User: What surface does this nanobody cover on its target, the endoribonuclease YbeY from Gemmatimonadota?

Target: MLMGVARRVLAWERAPAGSRVEITLLSAAAMRRLNRRATGRRGLTDVIAYALPQPDGRLVGDVYICPAAAARVARNGVGMNEELMRLAVHGTLHVLGYDHPESARRTRSAMWRLQERYVQRLVRSRR

Starting nanobody: QVQLQESGGGLVQPGGSLRLSCAASGTDLSRYPTGWYRQAPGKERELVASINFLGATSYAESVEGRFTISRDNVKNTLYLQMNSLKPEDTAMYYCRDFYHGSWGQGTQVTVSS

Folding the sequences together gives this model.
Amino acid sequence: MLMGVARRVLAWERAPAGSRVEITLLSAAAMRRLNRRATGRRGLTDVIAYALPQPDGRLVGDVYICPAAAARVARNGVGMNEELMRLAVHGTLHVLGYDHPESARRTRSAMWRLQERYVQRLVRSRR
Amino acid sequence: QVQLQESGGGLVQPGGSLRLSCAASGTDLSRYPTGWYRQAPGKERELVASINFLGATSYAESVEGRFTISRDNVKNTLYLQMNSLKPEDTAMYYCRDFYHGSWGQGTQVTVSS
Repeated sequence: MLMGVARRVLAWERAPAGSRVEITLLSAAAMRRLNRRATGRRGLTDVIAYALPQPDGRLVGDVYICPAAAARVARNGVGMNEELMRLAVHGTLHVLGYDHPESARRTRSAMWRLQERYVQRLVRSRR
Repeated sequence: QVQLQESGGGLVQPGGSLRLSCAASGTDLSRYPTGWYRQAPGKERELVASINFLGATSYAESVEGRFTISRDNVKNTLYLQMNSLKPEDTAMYYCRDFYHGSWGQGTQVTVSS
């Protein structure tokens, strides 16, 4: 499911052939450890994404998602599958080089608007 | 503001070794992918090695097995160990922070008998 989401975003963004995003689900404990290593913070976060540019021009990256963090949002009126899709889209856009502010202004960014368009396309296509 | 300072280049004979360093400020090399590019006279810059925060690496075919990229997160410094150097490795070498797109000034490597 989530690997298919990443593939669709890569295709929509016209990533070079052979580009790839790996999605790994982490426990809360594992995500806290990764977040501390990546940002120096001890808290839980829902997604971390990293690119590894290739000399041949392909885009390769990893997206780490914490389902426990996603479940908290899902219980607040957003379906679990939709939230997991959103995190996969979000992480893949970061692999592609998009970024956003870390503040509350995040939801007004161009990246956020693009993310939400892709999420809506994915939701509509899942009959 | 991102600043990148390369060092460690020089003149070396074929088969020799050099270790390049790239000291960074204004960015955290452990958070974003980083890498080494080179530019030979009359050619475009090419990516020769990259590394991400997990320590995963990628190399151009022309340098694989001879060059090793690494990072010291405490010193916020990127390295390129260059072994078995060949005349075709002669170039200006640059480090780059792929997220900010910043370049250093470069350090010259010349491999000649």

Expert: It covers a target strand carrying Y50 and A51 and the following loop through P53, Q54 and P55, and it also reaches A38 in a helix and D99 in another loop. All three of the binder's CDR loops take part, along with its framework residues L47 and A60. Positions count sequentially along each chain, without an antibody numbering scheme. All structures and outcomes here are computed predictions, and real binding may differ.

User: Is N to R at position 52 of the binder, with Y to H at position 59, predicted to gain affinity?

Expert: No, predicted affinity falls. The binder's N52 only grazes target A51, L52 and D62, and its Y59 grazes target P55. The variant has no reliable placement, and such faint contacts do not explain the loss. The start remains the parent sequence.

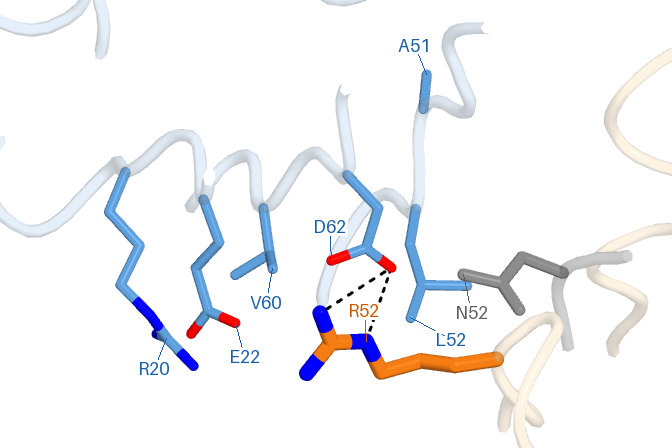
N to R at position 52, with the old side chain gray, the new one orange, and target residues including A51, L52 and D62 blue. These views use one predicted model apiece and draw its polar contacts as dashes; the text counts only contacts that most of the models share.

User: Does F to Y at position 98 give the target a stronger predicted partner than the parent sequence?

Expert: Yes, a stronger one in the model. In CDR3, F98 rests against target P53, while tyrosine keeps that contact and adds target A51 and G97. The ring is preserved, and the added hydroxyl may suit the nearby backbone. This edit enters the parent sequence.

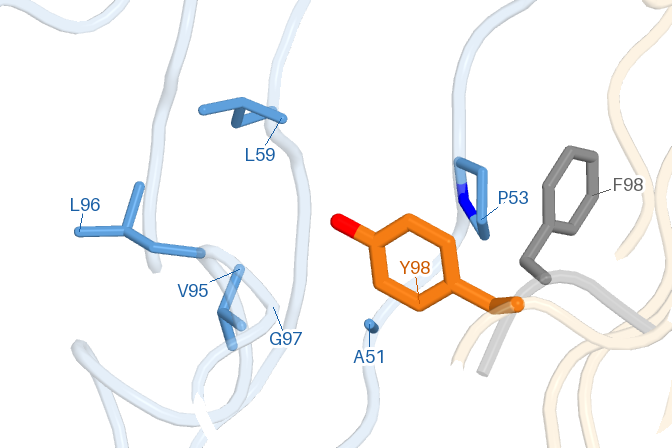
F to Y at position 98, with target A51, P53, V95 and G97.

User: Is the variant with S to N at position 58 and Y to H at position 99 expected to bind less well?

Expert: Yes, it is expected to bind far less well. The binder's S58 touches target L52 and hydrogen-bonds to Q54, while its Y99 bonds to the backbone of target H94 and lies against G97. The variant cannot be placed with confidence. Asparagine may crowd the loop, or histidine may fall short of tyrosine's reach.

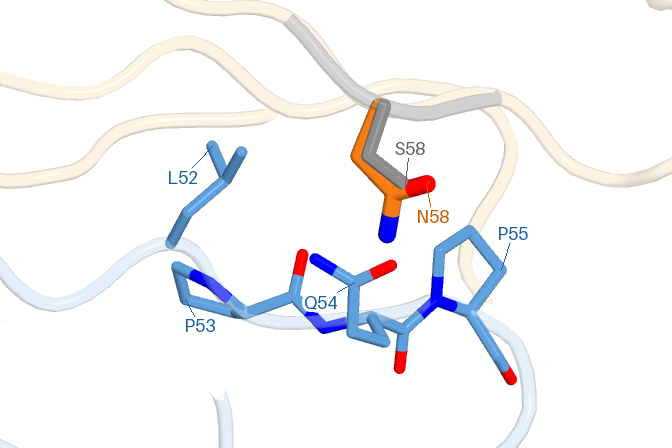
S to N at position 58, overlaid on the parent's pose, with target L52 and Q54.

User: Would P to L at position 33 and S to V at position 50 tighten or loosen the modelled grip?

Expert: Loosen it greatly, the model suggests. The binder's P33, in CDR1, sits against target A51 and P53, and its S50, in CDR2, hydrogen-bonds to that proline's backbone. No dependable pose emerges. Valine lacks the hydroxyl for this bond and both edits add bulk, so either could be responsible.

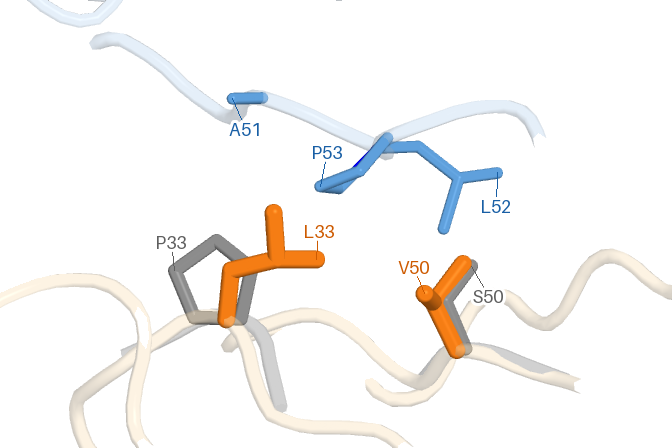
P to L at position 33 and S to V at position 50, overlaid on the parent's pose, with target A51, L52 and P53.

User: Does A to L at position 56, with Y to N at position 98, raise computed affinity?

Expert: No, computed affinity drops sharply. The binder's A56 only brushes target L52, whereas its Y98 covers target A51, P53 and G97. Losing that ring is a plausible cause, but the variant's placement is uncertain and the leucine may also contribute.

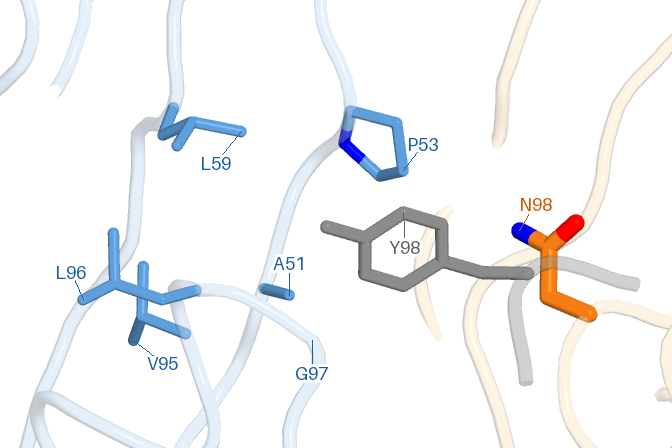
Y to N at position 98, overlaid on the parent's pose, with target A51, P53 and G97.

User: Do N to F at position 52 and F to M at position 53 make a stronger predicted partner?

Expert: No, a much weaker one is predicted, with no settled pose. In CDR2, N52 lies against target L52, and F53 against target A38 and Y50. A large ring may not fit where asparagine sits, though its effect cannot be separated from the methionine's.

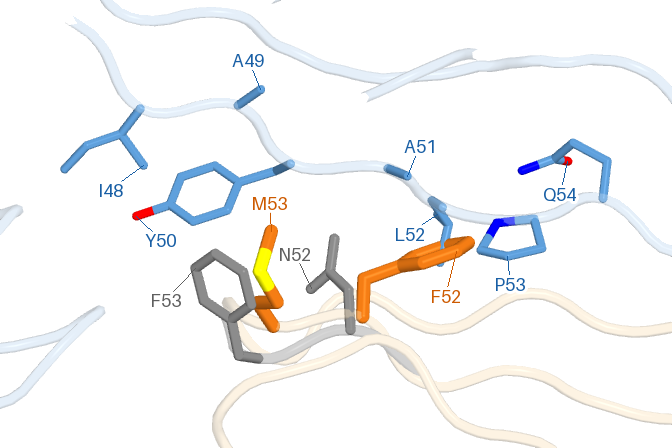
N to F at position 52 and F to M at position 53, overlaid on the parent's pose, with target Y50, A51 and L52.

User: With L to F at position 54 and T to D at position 57, is predicted binding poorer?

Expert: Yes, it is predicted to be far poorer. The binder's L54 leans on target Y50, and its T57 skims target L52. The new contacts are unresolved. The bulkier ring might fit badly, or the charge might be unwelcome beside a leucine.

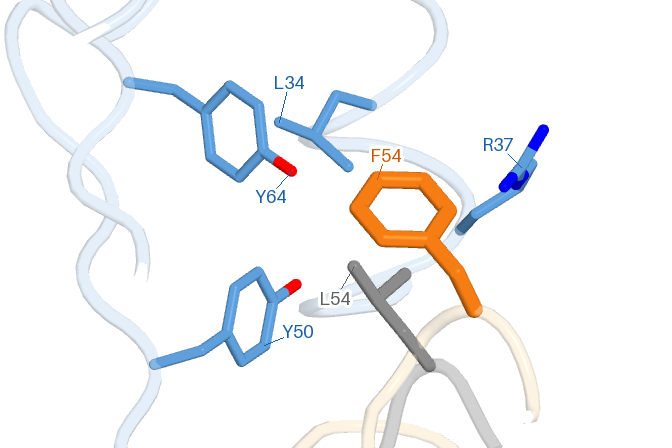
L to F at position 54, with target L34, R37, Y50 and Y64.

User: Would L to P at position 54 and S to A at position 58 tighten or loosen the expected grip?

Expert: Tighten it, by prediction. Proline keeps the contact with target Y50, and alanine stays against target L52 while giving up serine's hydrogen bond to Q54. The binder's S50 also gains packing against target P53. Proline may steady CDR2, and a methyl group suits a leucine neighbour, but neither edit is tested alone. Both join the parent sequence.

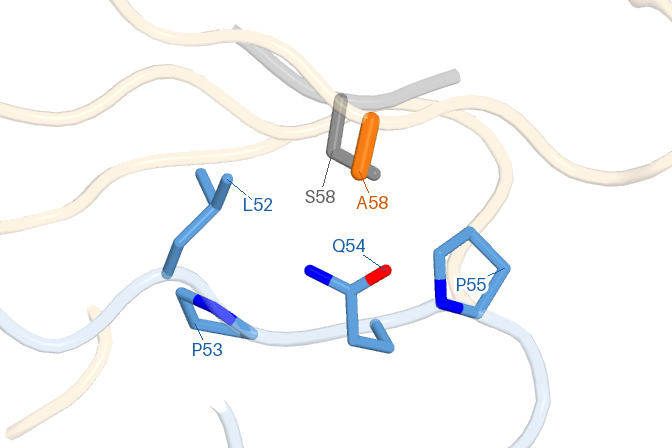
S to A at position 58, with target L52, P53, Q54 and P55.

User: Is P to I at position 54, with A to T at position 58, a predicted gain in affinity?

Expert: No, it is a large predicted loss. The binder's P54 and A58 meet target Y50 and L52 respectively, and the variant finds no convincing arrangement. Both replacements branch close to the backbone, which may crowd these contacts or reshape CDR2.

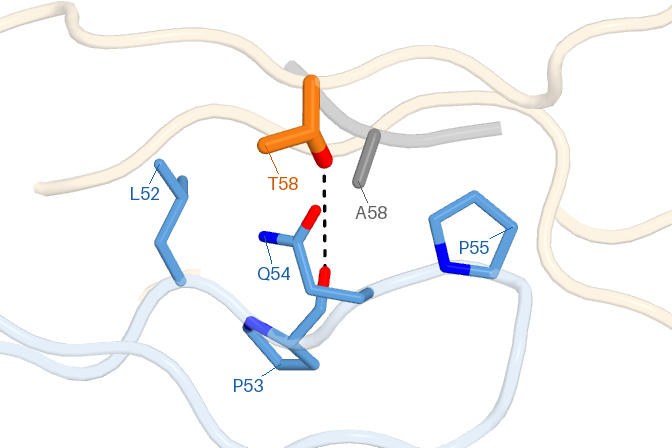
A to T at position 58, with target L52 and Q54.

User: Do S to I at position 50 and Y to D at position 59 give the target a stronger modelled partner?

Expert: No, the modelled partner is far weaker and its position unclear. The binder's S50 both touches target P53 and bonds to its backbone, whereas its Y59 hardly reaches target P55. Losing the serine's bond seems the likelier cause, although aspartate may share the blame.

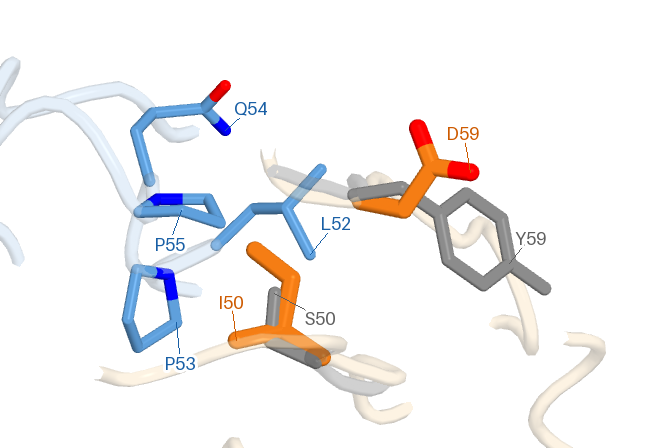
S to I at position 50 and Y to D at position 59, overlaid on the parent's pose, with target P53 and P55.

User: Is the variant with N to D at position 52 expected to bind less well than the parent sequence?

Expert: Yes, far less well, according to the prediction. The binder's N52 now hydrogen-bonds to the backbone of target A51 and rests on L52. Aspartate is nearly the same size, but it is negative and cannot donate a hydrogen bond. Although the variant has no trustworthy pose, this suggests that the neutral amide matters.

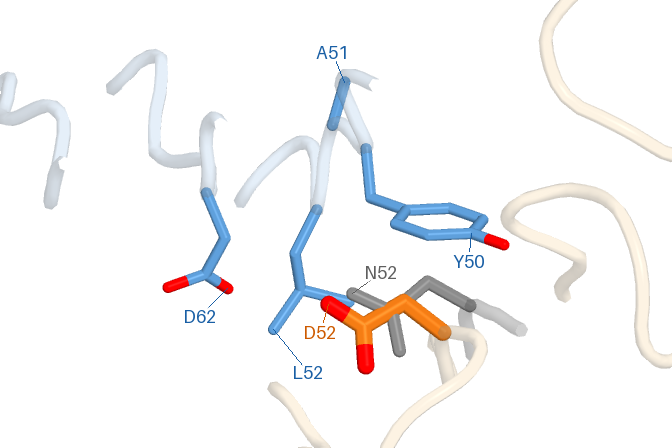
N to D at position 52, with target A51, L52 and D62.

User: Would F to E at position 53 and T to I at position 57 tighten or loosen the computed grip?

Expert: The computed grip tightens. The binder's F53 contacts target R37, A38 and Y50, while glutamate keeps only Y50. Isoleucine, like threonine, just skims target L52. These contacts do not explain the gain or show which edit supplies it. Both are carried into the parent sequence.

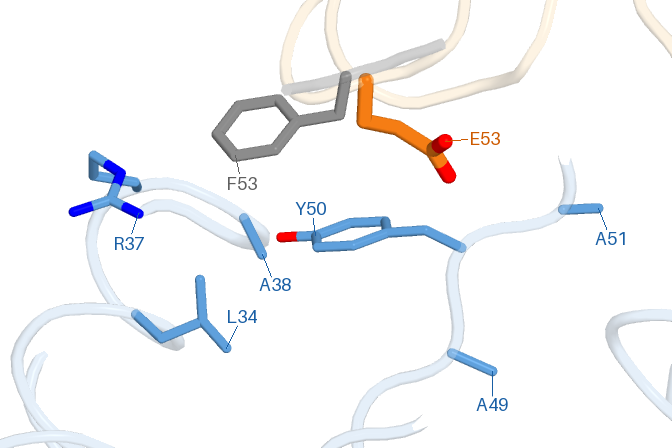
F to E at position 53, with target R37, A38 and Y50.

User: Is R to L at position 31 predicted to be a gain-of-affinity edit?

Expert: No, predicted affinity is about the same. Either side chain at this CDR1 position makes only glancing contact with target A38 and T39, so it probably contributes little. The parent sequence keeps arginine.

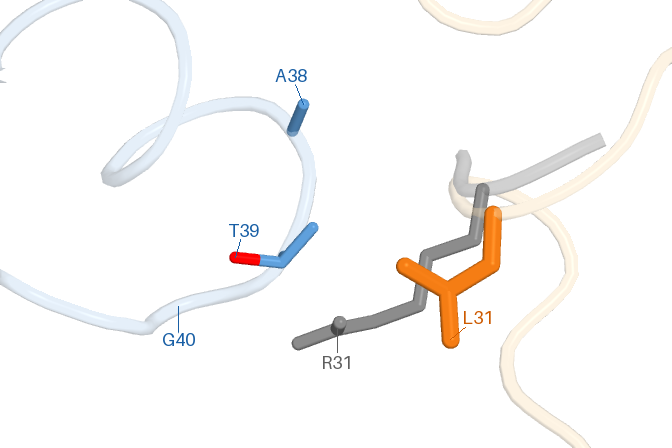
R to L at position 31, with target A38, T39 and G40.

User: Do E to D at position 53 and Y to K at position 99 make a stronger predicted partner?

Expert: No, a weaker one is predicted. Aspartate still touches target Y50. Lysine forms a salt bridge with target D99, but gives up tyrosine's bond to the H94 backbone and its packing against H94, G97 and D99. Elsewhere, the binder's A56 loses target L52, and its Y98 loses target A51 and a bond to the V95 backbone. The salt bridge apparently cannot repay these losses, though either edit may contribute to them.

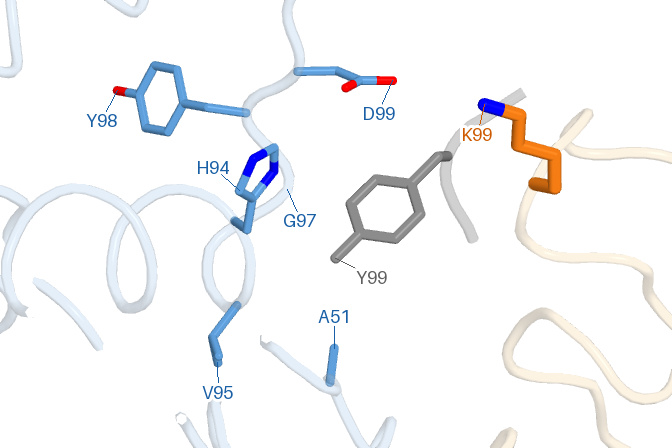
Y to K at position 99, with target H94, G97 and D99.

User: Does the variant with S to L at position 50 bind less well in the model?

Expert: Yes, modelled binding is much weaker, with no clear pose. Leucine cannot replace serine's hydrogen bond to the backbone of target P53, and it probably needs more room. As the only edit, it ties the loss to this position.

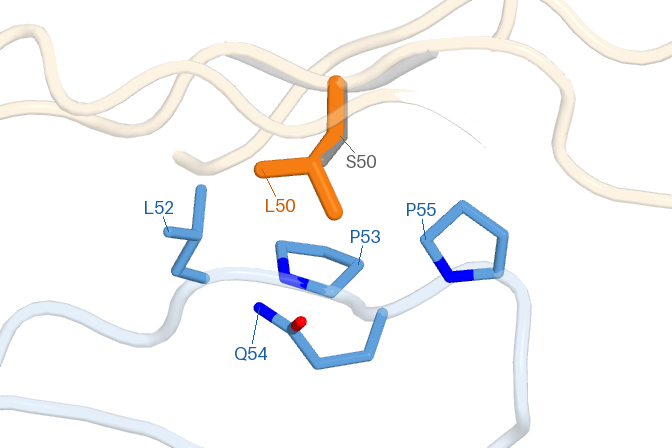
S to L at position 50, overlaid on the parent's pose, with target L52, P53 and Q54.

User: Would S to K at position 50 tighten or loosen the predicted grip?

Expert: The predicted grip loosens greatly. Lysine can donate hydrogen bonds, as serine does to the backbone of target P53, yet the variant has no reliable placement. Its length and charge probably do not suit such close quarters.

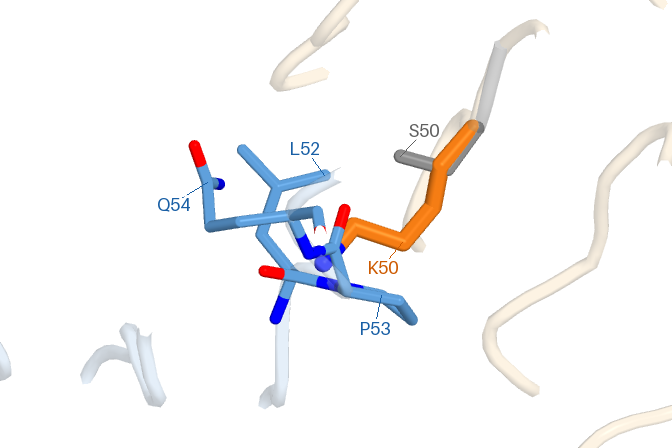
S to K at position 50, overlaid on the parent's pose, with target L52, P53 and Q54.

User: Which design comes out best overall?

Expert: The best carries F to E at position 53, L to P at position 54, T to I at position 57, S to A at position 58 and F to Y at position 98. It is predicted to bind far better than the start, with moderate confidence in its interface.

Final nanobody: QVQLQESGGGLVQPGGSLRLSCAASGTDLSRYPTGWYRQAPGKERELVASINEPGAIAYAESVEGRFTISRDNVKNTLYLQMNSLKPEDTAMYYCRDYYHGSWGQGTQVTVSS

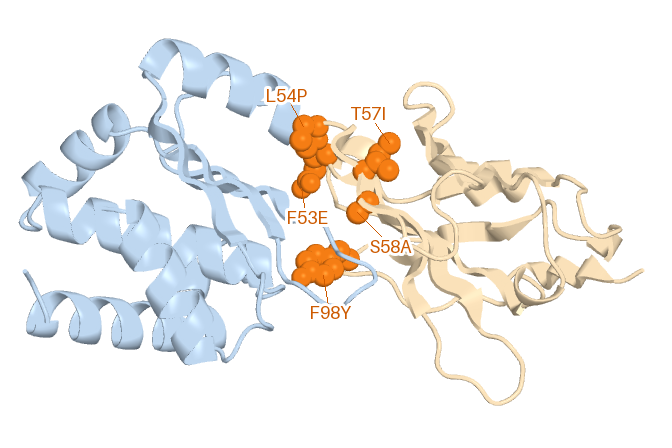
The whole final complex, with the target pale blue, the binder pale orange and side chains that differ from the start as orange spheres.

User: What does this target want from a binder?

Expert: The predictions favor compact, neutral hydrogen-bonding side chains facing its backbone: binder S50 for target P53, and binder N52 for target A51. Around them, the binder's P33, L47, A56, A58 and A60 give nonpolar cover to the target's stretch from A51 to P55. Binder E53 and P54 meet target Y50, though each is favored only as half of a pair, with binder I57 and A58 respectively.

In CDR3, the predictions favor tyrosines that both pack and bond to backbone, binder Y98 reaching target V95 and binder Y99 reaching target H94, while binder H100 bonds to target D99.

They argue most directly against a bulky side chain at binder position 50 or aspartate at 52. Paired edits also caution against enlarging binder positions 52 and 58 or replacing either CDR3 tyrosine, even for a salt bridge.